The binder covered a patch of Rpo6, a subunit of archaeal DNA-directed RNA polymerase, formed by the N-terminal loop, parts of two helices and the loop following the second. This surface mixed exposed hydrophobic side chains with charged residues and accessible backbone.

Target sequence: MNPKYTKYEKARVIGARALQLAMGAPLILKLSPKDLKKIKFNPVTIAKRELLEGLLPLNIKRPLPYRH

Starting antibody Fv: VH: QVQLQESGPGLVKPSETLSLTCTVSGGYMNFQLWSWIRQPPGKGLEWIGYIDSRGNTNYNPSLRSRVTISVDTSKNQFSLKLSSVTAADTAVYYCARHSQYDEDSYTGLGIWGQGTMVTVSS VL: DIQMTQSPSSLSASVGDRVTITCQASQDISNSLNWYQQKPGKAPKLLIYDASSLETGVPSRFSGSGSGTDFTFTISSLQPEDIATYYCQQNYNNILTFGLGTKVDIK

This is the structural model for those sequences.
Amino acid sequence: MNPKYTKYEKARVIGARALQLAMGAPLILKLSPKDLKKIKFNPVTIAKRELLEGLLPLNIKRPLPYRH
Amino acid sequence: QVQLQESGPGLVKPSETLSLTCTVSGGYMNFQLWSWIRQPPGKGLEWIGYIDSRGNTNYNPSLRSRVTISVDTSKNQFSLKLSSVTAADTAVYYCARHSQYDEDSYTGLGIWGQGTMVTVSS
Amino acid sequence: DIQMTQSPSSLSASVGDRVTITCQASQDISNSLNWYQQKPGKAPKLLIYDASSLETGVPSRFSGSGSGTDFTFTISSLQPEDIATYYCQQNYNNILTFGLGTKVDIK
């Protein structure tokens, strides 16, 4: 029997994606301006919806550091 | 947007194995449940089973002895094999994704493929 | 195993009529019941989940109620585009069971 996805694994993906959004990444989820206003542009809420809609990969890369 | 498409042979001989593939586009298979459903002509819907992206399955008890559902995440696909078919297995076969409205549960089947007809005939 | 008894098997009604379909489970399934619409030649479409919650984009004339063993699906004012077969489906025990369907036609 294969392991099921844990709450930790889901939270890690949501957290990593929320960080990308807070750093200015574009949305994958297509929301109207009205819908974005309802969720107050909250990056955790958006990331959670993206996960529930099957729009996020299992492994999300961190934003790259700036280089000079 | 996520879309599902069934593919496979439309004609299968009695006693042989029915084999279908569902290809998922526009999304990922992780954290989701994926089902097969069938509908004989002029009749109701019958759920066959589901699979998650890690290969965990659950099957309709009435079909369990003949059903194998598998997943290949590298191809974004999941498959149905139904062994020892008879004319009673003639149906439209659908793949579908279970909906989630919170992180802890799955509900109804919110996304469906268009369906593919499989006829079992000599 | 959980059996779902759906009634009636078919009905005819006029545009604007209130239409009611019932579904009965052989045991308590809490609110773990969904309703689907299927038009000829098309895949089913989810309308109602968790007995009474309306799926996004579904018109408000559709509603569901009930809990435990007895469930009701209602179209408050039947429209021409509502000609279809409607199915209930339980998912309480990690097994999905559909009712036999109710064919809805317009007189």
């Amino acid at each position: 029997m294969n392991p099921k996805y844990t709450k930790y694994e889901k939270a890690r993906v949501i957290g990593a994606r929320a960080l990308q959004l807070a750093m200015g990444a574009p949305l994958i989820l297509k929301l109207s301006p009205k819908d974005l206003k309802k969720i107050k542009f909250n990056p955790v809420t958006i990331a959670k919806r993206e996960l529930l809609e099957g729009l996020l990969p299992l492994n999300i890369k961190r934003p790259l550091p700036y280089r000079h | 947007q996520v879309q599902l498409q069934e593919s496979g042979p439309g004609l299968v001989k009695p006693s042989e194995t029915l084999s279908l593939t569902c290809t998922v586009s526009g999304g990922y298979m992780n954290f989701q449940l994926w089902s097969w459903i069938r509908q004989p002509p002029g009749k109701g819907l019958e759920w066959i089973g589901y699979i998650d992206s890690r290969g965990n399955t659950n099957y309709n008890p009435s079909l369990r002895s003949r059903v194998t559902i598998s997943v290949d995440t590298s191809k974004n696909q999941f498959s149905l094999k139904l062994s020892s078919v008879t004319a009673a297995d003639t149906a439209v076969y659908y793949c579908a994704r279970h909906s989630q409205y919170d992180e802890d549960s799955y509900t109804g089947l919110g996304i469906w493929g268009q369906g593919t007809m499989v006829t079992v005939s000599s | 195993d959980i059996q779902m008894t759906q009634s009636p098997s078919s009905l005819s009604a006029s545009v604007g009529d209130r239409v009611t379909i019932t579904c009965q489970a052989s045991q308590d399934i809490s609110n773990s019941l969904n309703w689907y619409q299927q038009k000829p030649g098309k895949a089913p479409k989810l309308l109602i989940y968790d007995a009474s919650s309306l799926e996004t984009g579904v018109p408000s004339r559709f509603s569901g109620s009930g809990s435990g063993t007895d469930f009701t699906f209602t179209i408050s004012s039947l429209q021409p585009e509502d000609i279809a077969t409607y199915y209930c489906q339980q998912n309480y025990n990690n097994i999905l069971t559909f009712g036999l369907g109710t064919k809805v036609d317009i007189k």

Binder residues are marked HC (heavy chain) or LC (light chain) and numbered sequentially along each chain; unmarked residues belong to the target. All structures and binding outcomes were computed, and none was measured. The starting design served as the first lead.

## Candidate 1: CDR-H1 and CDR-H3

This candidate combined HC G27D, Y28K, N30L and D102S. HC Tyr28 had packed against Leu55, Leu56 and Pro57 and made a backbone hydrogen bond with Gly54. HC Asn30 had bonded to the Leu56 backbone and contacted Leu58, while HC Gly27 and HC Asp102 grazed Gly54 and Leu52, respectively. On this prediction, the mutations would make binding much weaker. No reliable pose emerged. Lost aromatic packing may have contributed, but no mutation was tested alone.

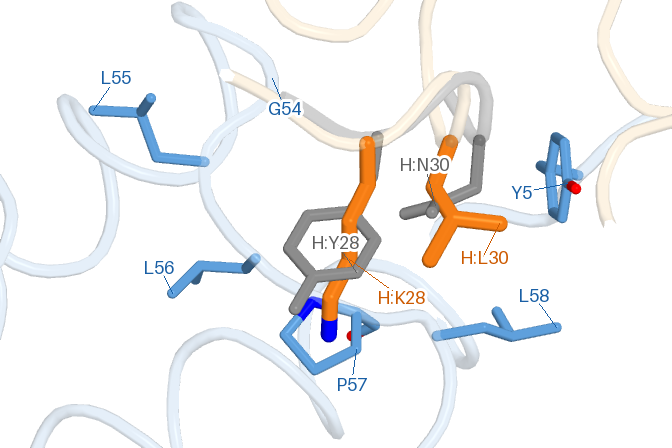
HC Y28K and N30L, overlaid on the earlier pose near Tyr5 and Gly54 to Leu58, with old side chains gray, new ones orange and target residues blue. Throughout, dashed lines are the polar contacts of just the one model drawn; the text counts only contacts that most of the models share.

## Candidate 2: Both chains

Next came HC S53G, H98L and E103L with LC N94D. HC Ser53 had hydrogen-bonded to Tyr5, and HC Glu103 had formed a salt bridge with Lys48 and a backbone bond to Lys10. The other two made no stable contact. The set seemed to help predicted binding greatly and became the current lead.

HC Leu103 kept the backbone bond and packed against Ile14, Lys48 and Leu52, whereas HC Gly53 only brushed Tyr5. HC Asn30 gained a bond to the Leu58 backbone, HC Phe31 reached Glu9, and HC Asp52 met Tyr5. Hydrophobic burial plausibly outweighed the lost salt bridge, although the credit belonged to all four mutations together.

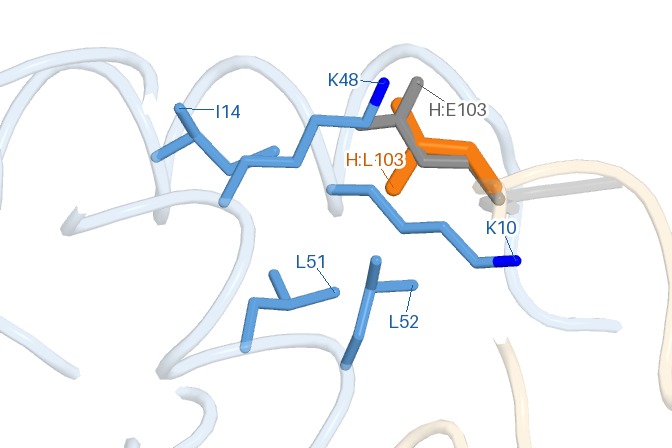
HC E103L among Lys10, Ile14, Lys48, Leu51 and Leu52.

## Candidate 3: Three heavy-chain loops

HC Q32T, D52E, R97F and Y106F were combined. HC Gln32 and HC Arg97 had bonded to the backbones of Leu51 and Glu53, respectively; HC Asp52 had packed against Tyr5, and HC Tyr106 had skimmed Lys10. With these mutations, the binder was predicted to hold the target far more loosely. It had no dependable pose, so the cause remained unresolved.

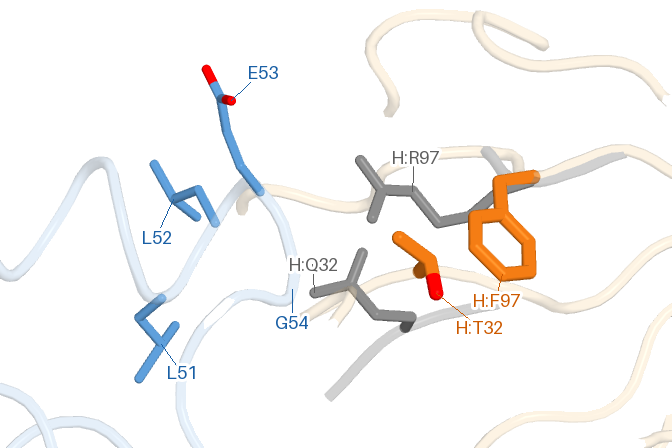
HC Q32T and R97F, overlaid on the earlier pose beside Leu51 to Gly54.

## Candidate 4: HC position 55

HC G55L replaced a glycine that just reached Asn2. In this model, it appeared to leave the binder much worse at binding. The leucine found no stable partner, HC Arg54 lost its bond to Asn2, and HC Asn30 lost contacts with Tyr5 and Leu58. New contacts with Met1, Lys4 and Tyr5 did not compensate. Glycine may have permitted a turn that leucine strained.

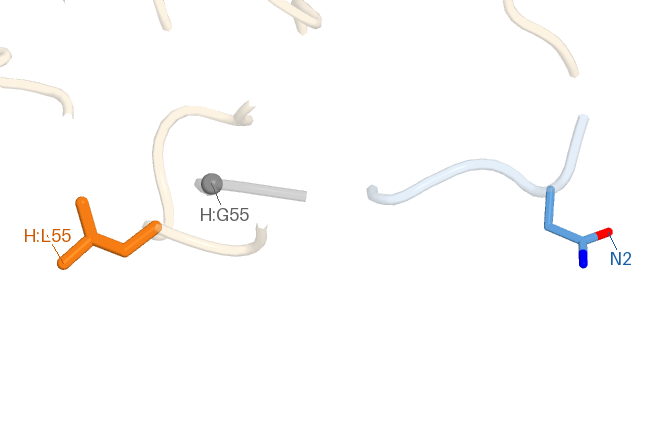
HC G55L near Asn2.

## Candidate 5: HC position 101

HC Y101H changed a tyrosine in glancing contact with Leu52. Predicted binding was about the same, and the current lead was kept. Histidine touched Leu52 just as lightly, suggesting a peripheral position.

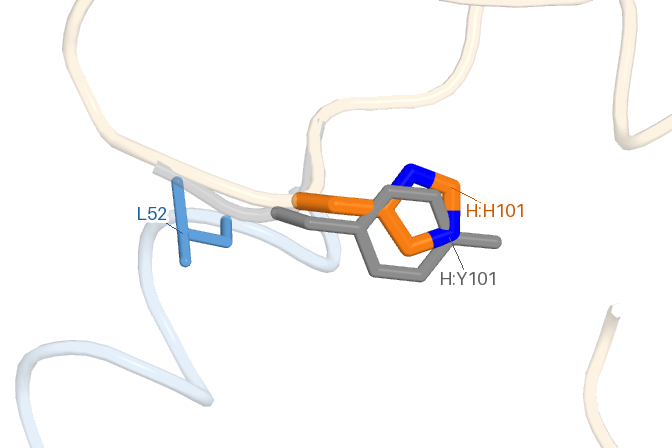
HC Y101H beside Leu52.

## Candidate 6: Two reversions and two substitutions

HC G53S and L103E restored starting residues, alongside HC Q32I and LC I95P. HC Leu103 had contacted Lys10, Ile14, Lys48 and Leu52, HC Gln32 had engaged Leu51 and Gly54, and HC Gly53 had brushed Tyr5. LC Ile95 had no stable partner. The combination seemed to hurt modelled binding severely, and no trustworthy pose was found. The starting design had docked with both restored residues, casting suspicion on the other two mutations without proving either responsible.

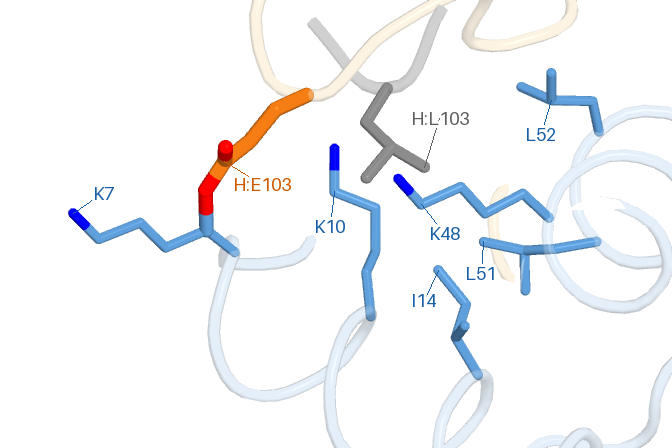
HC L103E near Lys10, Ile14, Lys48 and Leu52.

## Candidate 7: HC position 97

HC R97K replaced the arginine bonded to the Glu53 backbone. With lysine in place, the binder was expected to bind much as before, and the mutation was not retained. Lysine only grazed Leu52 and Glu53, while HC Leu103 added packing against Lys10. The hydrogen bond therefore appeared dispensable, at least with the positive charge preserved.

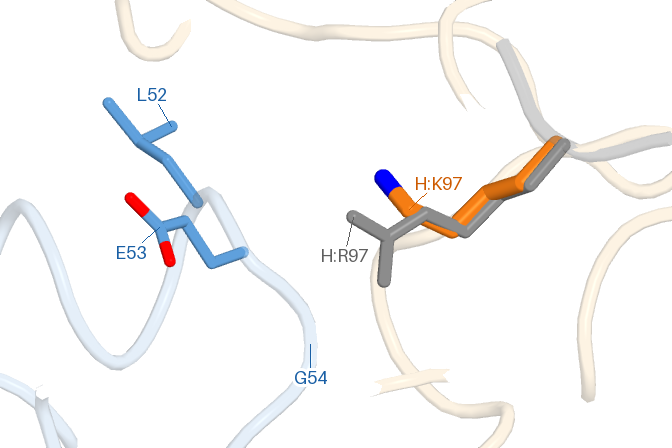
HC R97K beside Leu52, Glu53 and Gly54.

## Candidate 8: HC position 54

HC R54F replaced an arginine that formed a salt bridge with Glu9, bonded to Asn2 and Lys4, and packed against Tyr5. In the model, the mutation left the binder far poorer at binding. The pose shifted, and phenylalanine lay against Tyr5, Ile60 and Arg62. A nonpolar ring could not reproduce the polar network that had probably held the loop in register.

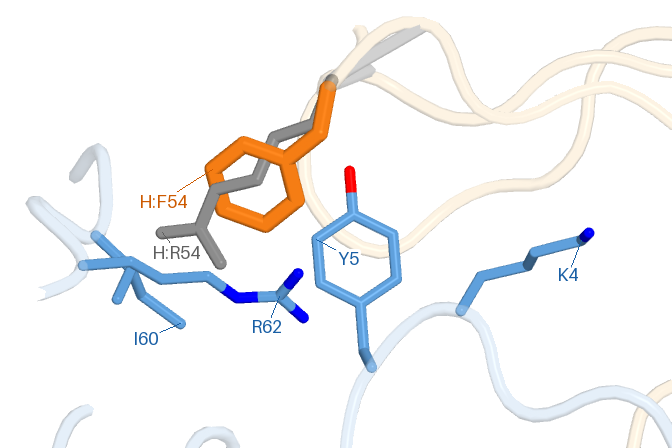
HC R54F near Lys4, Tyr5, Ile60 and Arg62, with the old binder overlaid on the new pose.

## Candidate 9: HC positions 28, 30, 31 and 102

This candidate carried HC Y28W, N30W, F31L and D102M. HC Tyr28 and HC Asn30 had lined the loop from Gly54 to Leu58, and HC Asp102 had grazed Leu52. HC Phe31 had nestled among Tyr5, Glu9, Lys10, Val13, Leu51 and Leu58. On this prediction, binding would be far weaker. No reliable pose remained; two tryptophans may have crowded the site, or leucine may have underfilled it.

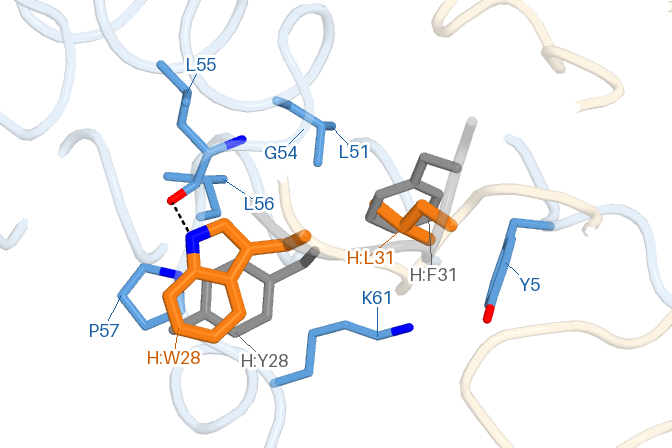
HC F31L and Y28W near Tyr5, Leu51 and Gly54 to Pro57.

## Candidate 10: Tryptophan at HC position 103

HC L103W enlarged the residue that packed against Ile14, Lys48 and Leu52. It seemed to hurt predicted binding. Tryptophan contacted Lys10, Ala11, Ile14 and Lys48, but lost Leu52 and the backbone bond to Lys10. The broad ring probably fitted less well than leucine.

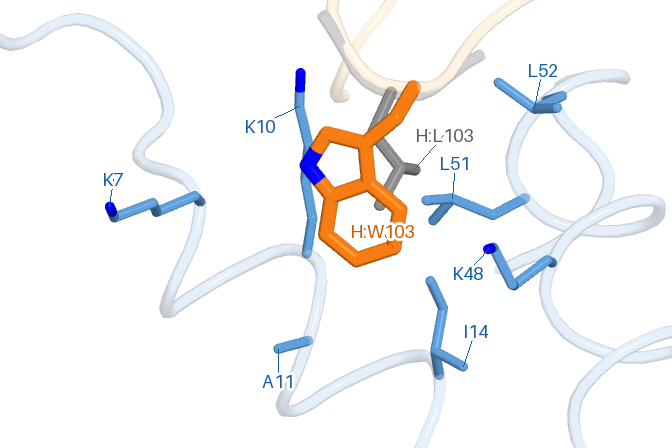
HC L103W among Lys10, Ala11, Ile14, Lys48 and Leu52.

## Candidate 11: Tyrosine at HC position 53

HC G53Y added a ring where glycine had brushed Tyr5. The resulting binder was predicted to bind much more loosely. Tyrosine hydrogen-bonded to Glu9, and HC Asp104 paired with Lys7, but HC Asn30 and HC Gln32 lost contacts with Tyr5, Leu58 and Gly54. The added bulk apparently displaced CDR-H1.

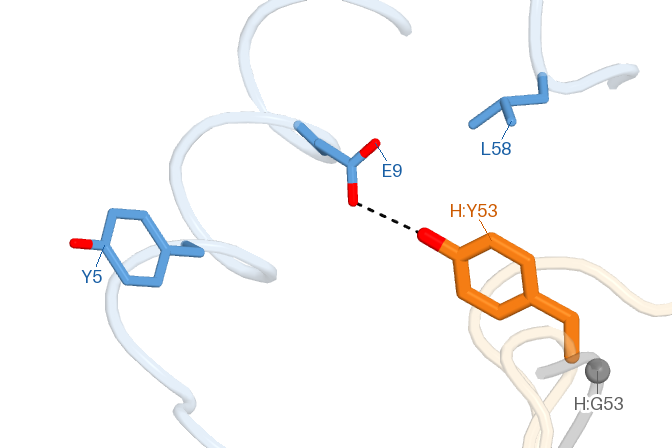
HC G53Y near Tyr5, Glu9 and Leu58.

## Candidate 12: HC position 100

HC Q100R replaced a glutamine resting against Leu52. In this model, the binder appeared much worse at binding. Without a dependable pose, contacts offered no explanation, though a longer, positive side chain might have been unwelcome near Lys10.

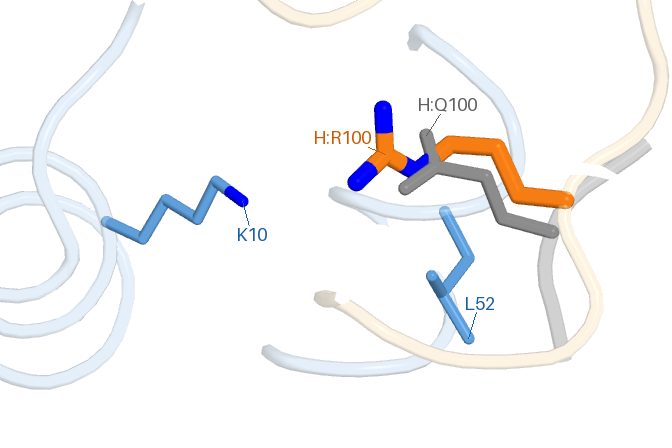
HC Q100R near Lys10 and Leu52.

## Candidate 13: Tyrosine at HC position 103

HC L103Y again replaced the leucine touching Ile14, Lys48 and Leu52. On this prediction, it would weaken binding. Tyrosine kept the backbone bond to Lys10 and packed against Lys10, Ile14 and Lys48. Like tryptophan, it missed Leu52, suggesting that this contact needed a compact, branched side chain.

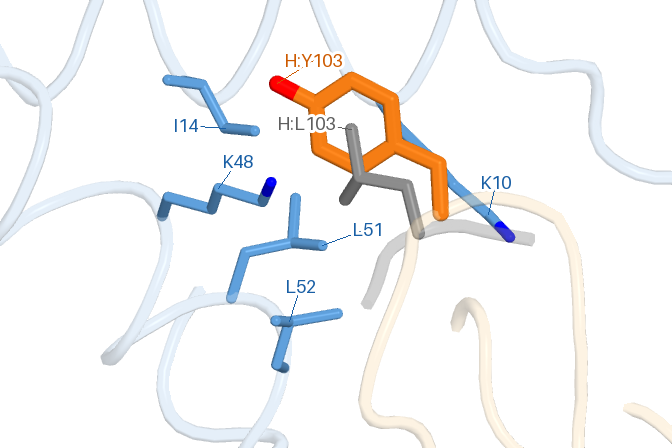
HC L103Y among Lys10, Ile14, Lys48 and Leu52.

## Candidate 14: HC position 30

HC N30D changed an asparagine that packed against Tyr5 and Leu58 and bonded to the backbones of Leu56 and Leu58. It seemed to help predicted binding, and this candidate became the current lead. Aspartate kept the packing but exchanged those bonds for one to Tyr5, while HC Arg54 gained a backbone bond to the same residue. A carboxylate is a strong hydrogen-bond acceptor and may have secured the tyrosine better.

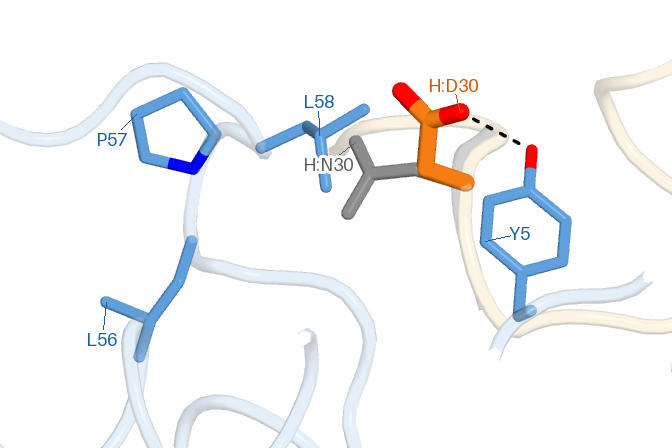
HC N30D beside Tyr5 and Leu56 to Leu58.

## Candidate 15: Leucine at HC position 53

HC G53L replaced the glycine next to Tyr5. The variant was expected to bind far more loosely and yielded no reliable pose. Since serine had been accommodated here but tyrosine had fared badly, space was probably limiting.

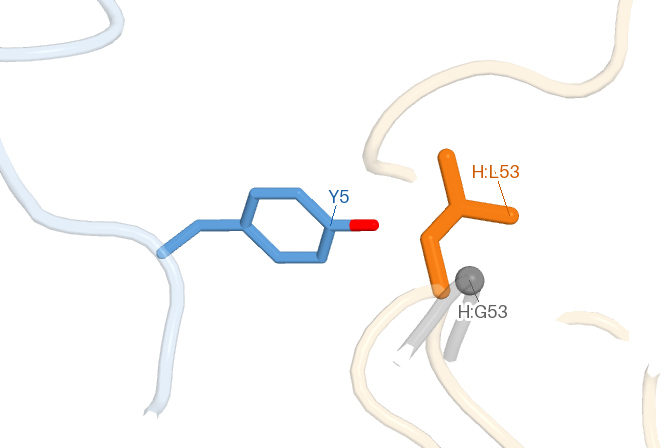
HC G53L, overlaid on the earlier pose beside Tyr5.

## Candidate 16: HC position 52

HC D52S shortened an aspartate that packed against Tyr5. In the model, it left the binder much worse at binding. The antibody docked differently, with the serine bonded to Glu53. The aspartate may have organized CDR-H2, although its contacts alone did not explain so large an effect.

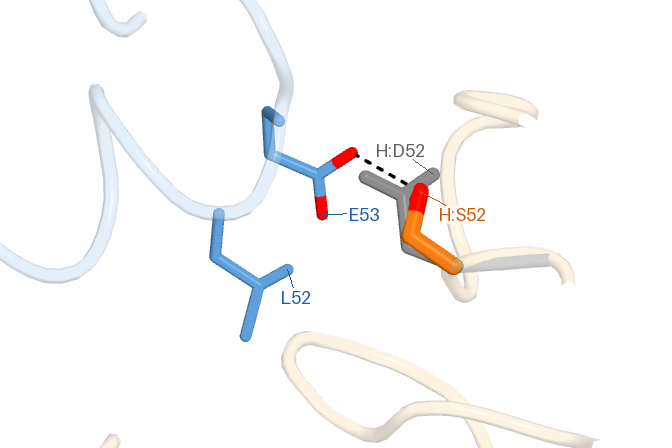
HC D52S near Leu52 and Glu53, with the old binder overlaid on the new pose.

## Candidate 17: HC position 31

HC F31N replaced the ring surrounded by Tyr5, Glu9, Lys10, Val13, Leu51 and Leu58. On this prediction, binding would be much weaker. Asparagine bonded to Lys10 and otherwise touched only Leu58, and HC Asp30 lost its bond to Tyr5. New bonds from neighbouring residues to the target backbone apparently could not repay the lost hydrophobic burial.

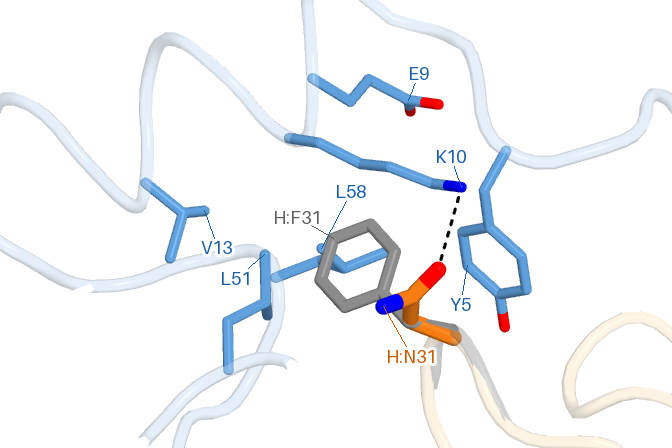
HC F31N among Tyr5, Glu9, Lys10, Val13, Leu51 and Leu58.

## The design and its target

Candidate 14 was the best overall, carrying HC N30D, S53G, H98L and E103L with LC N94D. Its interface was modelled with confidence, and its predicted binding far exceeded that of the starting design.

Final sequence: VH: QVQLQESGPGLVKPSETLSLTCTVSGGYMDFQLWSWIRQPPGKGLEWIGYIDGRGNTNYNPSLRSRVTISVDTSKNQFSLKLSSVTAADTAVYYCARLSQYDLDSYTGLGIWGQGTMVTVSS VL: DIQMTQSPSSLSASVGDRVTITCQASQDISNSLNWYQQKPGKAPKLLIYDASSLETGVPSRFSGSGSGTDFTFTISSLQPEDIATYYCQQNYNDILTFGLGTKVDIK

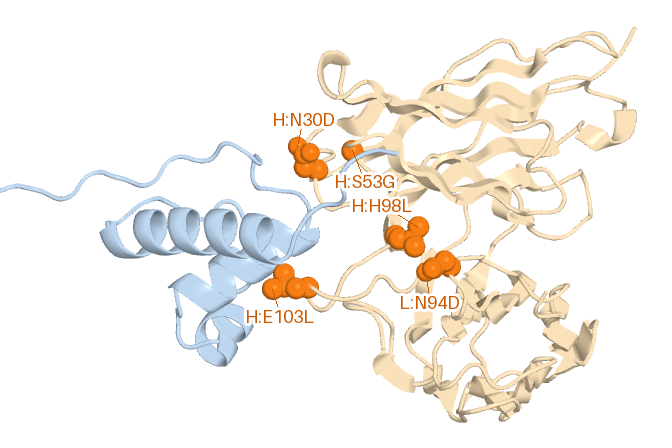
The final complex, with the target pale blue, the binder pale orange and side chains differing from the start shown as orange spheres.

The predictions favored a heavy-chain interface with two hydrophobic anchors: an aromatic ring at HC 31, among Tyr5, Val13, Leu51 and Leu58, and leucine at HC 103, spanning Ile14, Lys48 and Leu52. Around them, they favored arginine at HC 54 to pair with Glu9, aspartates at HC 30 and HC 52 against Tyr5, and glutamine at HC 100 against Leu52. HC Tyr28 and HC Gln32 held the stretch from Leu51 to Pro57, though neither was tested alone. HC 97 tolerated lysine, and HC 101 tolerated histidine.

The changes to avoid, on these predictions, were bulk at HC 53 or HC 55, aromatic rings at HC 54 or HC 103, arginine at HC 100, serine at HC 52 and a small polar residue at HC 31.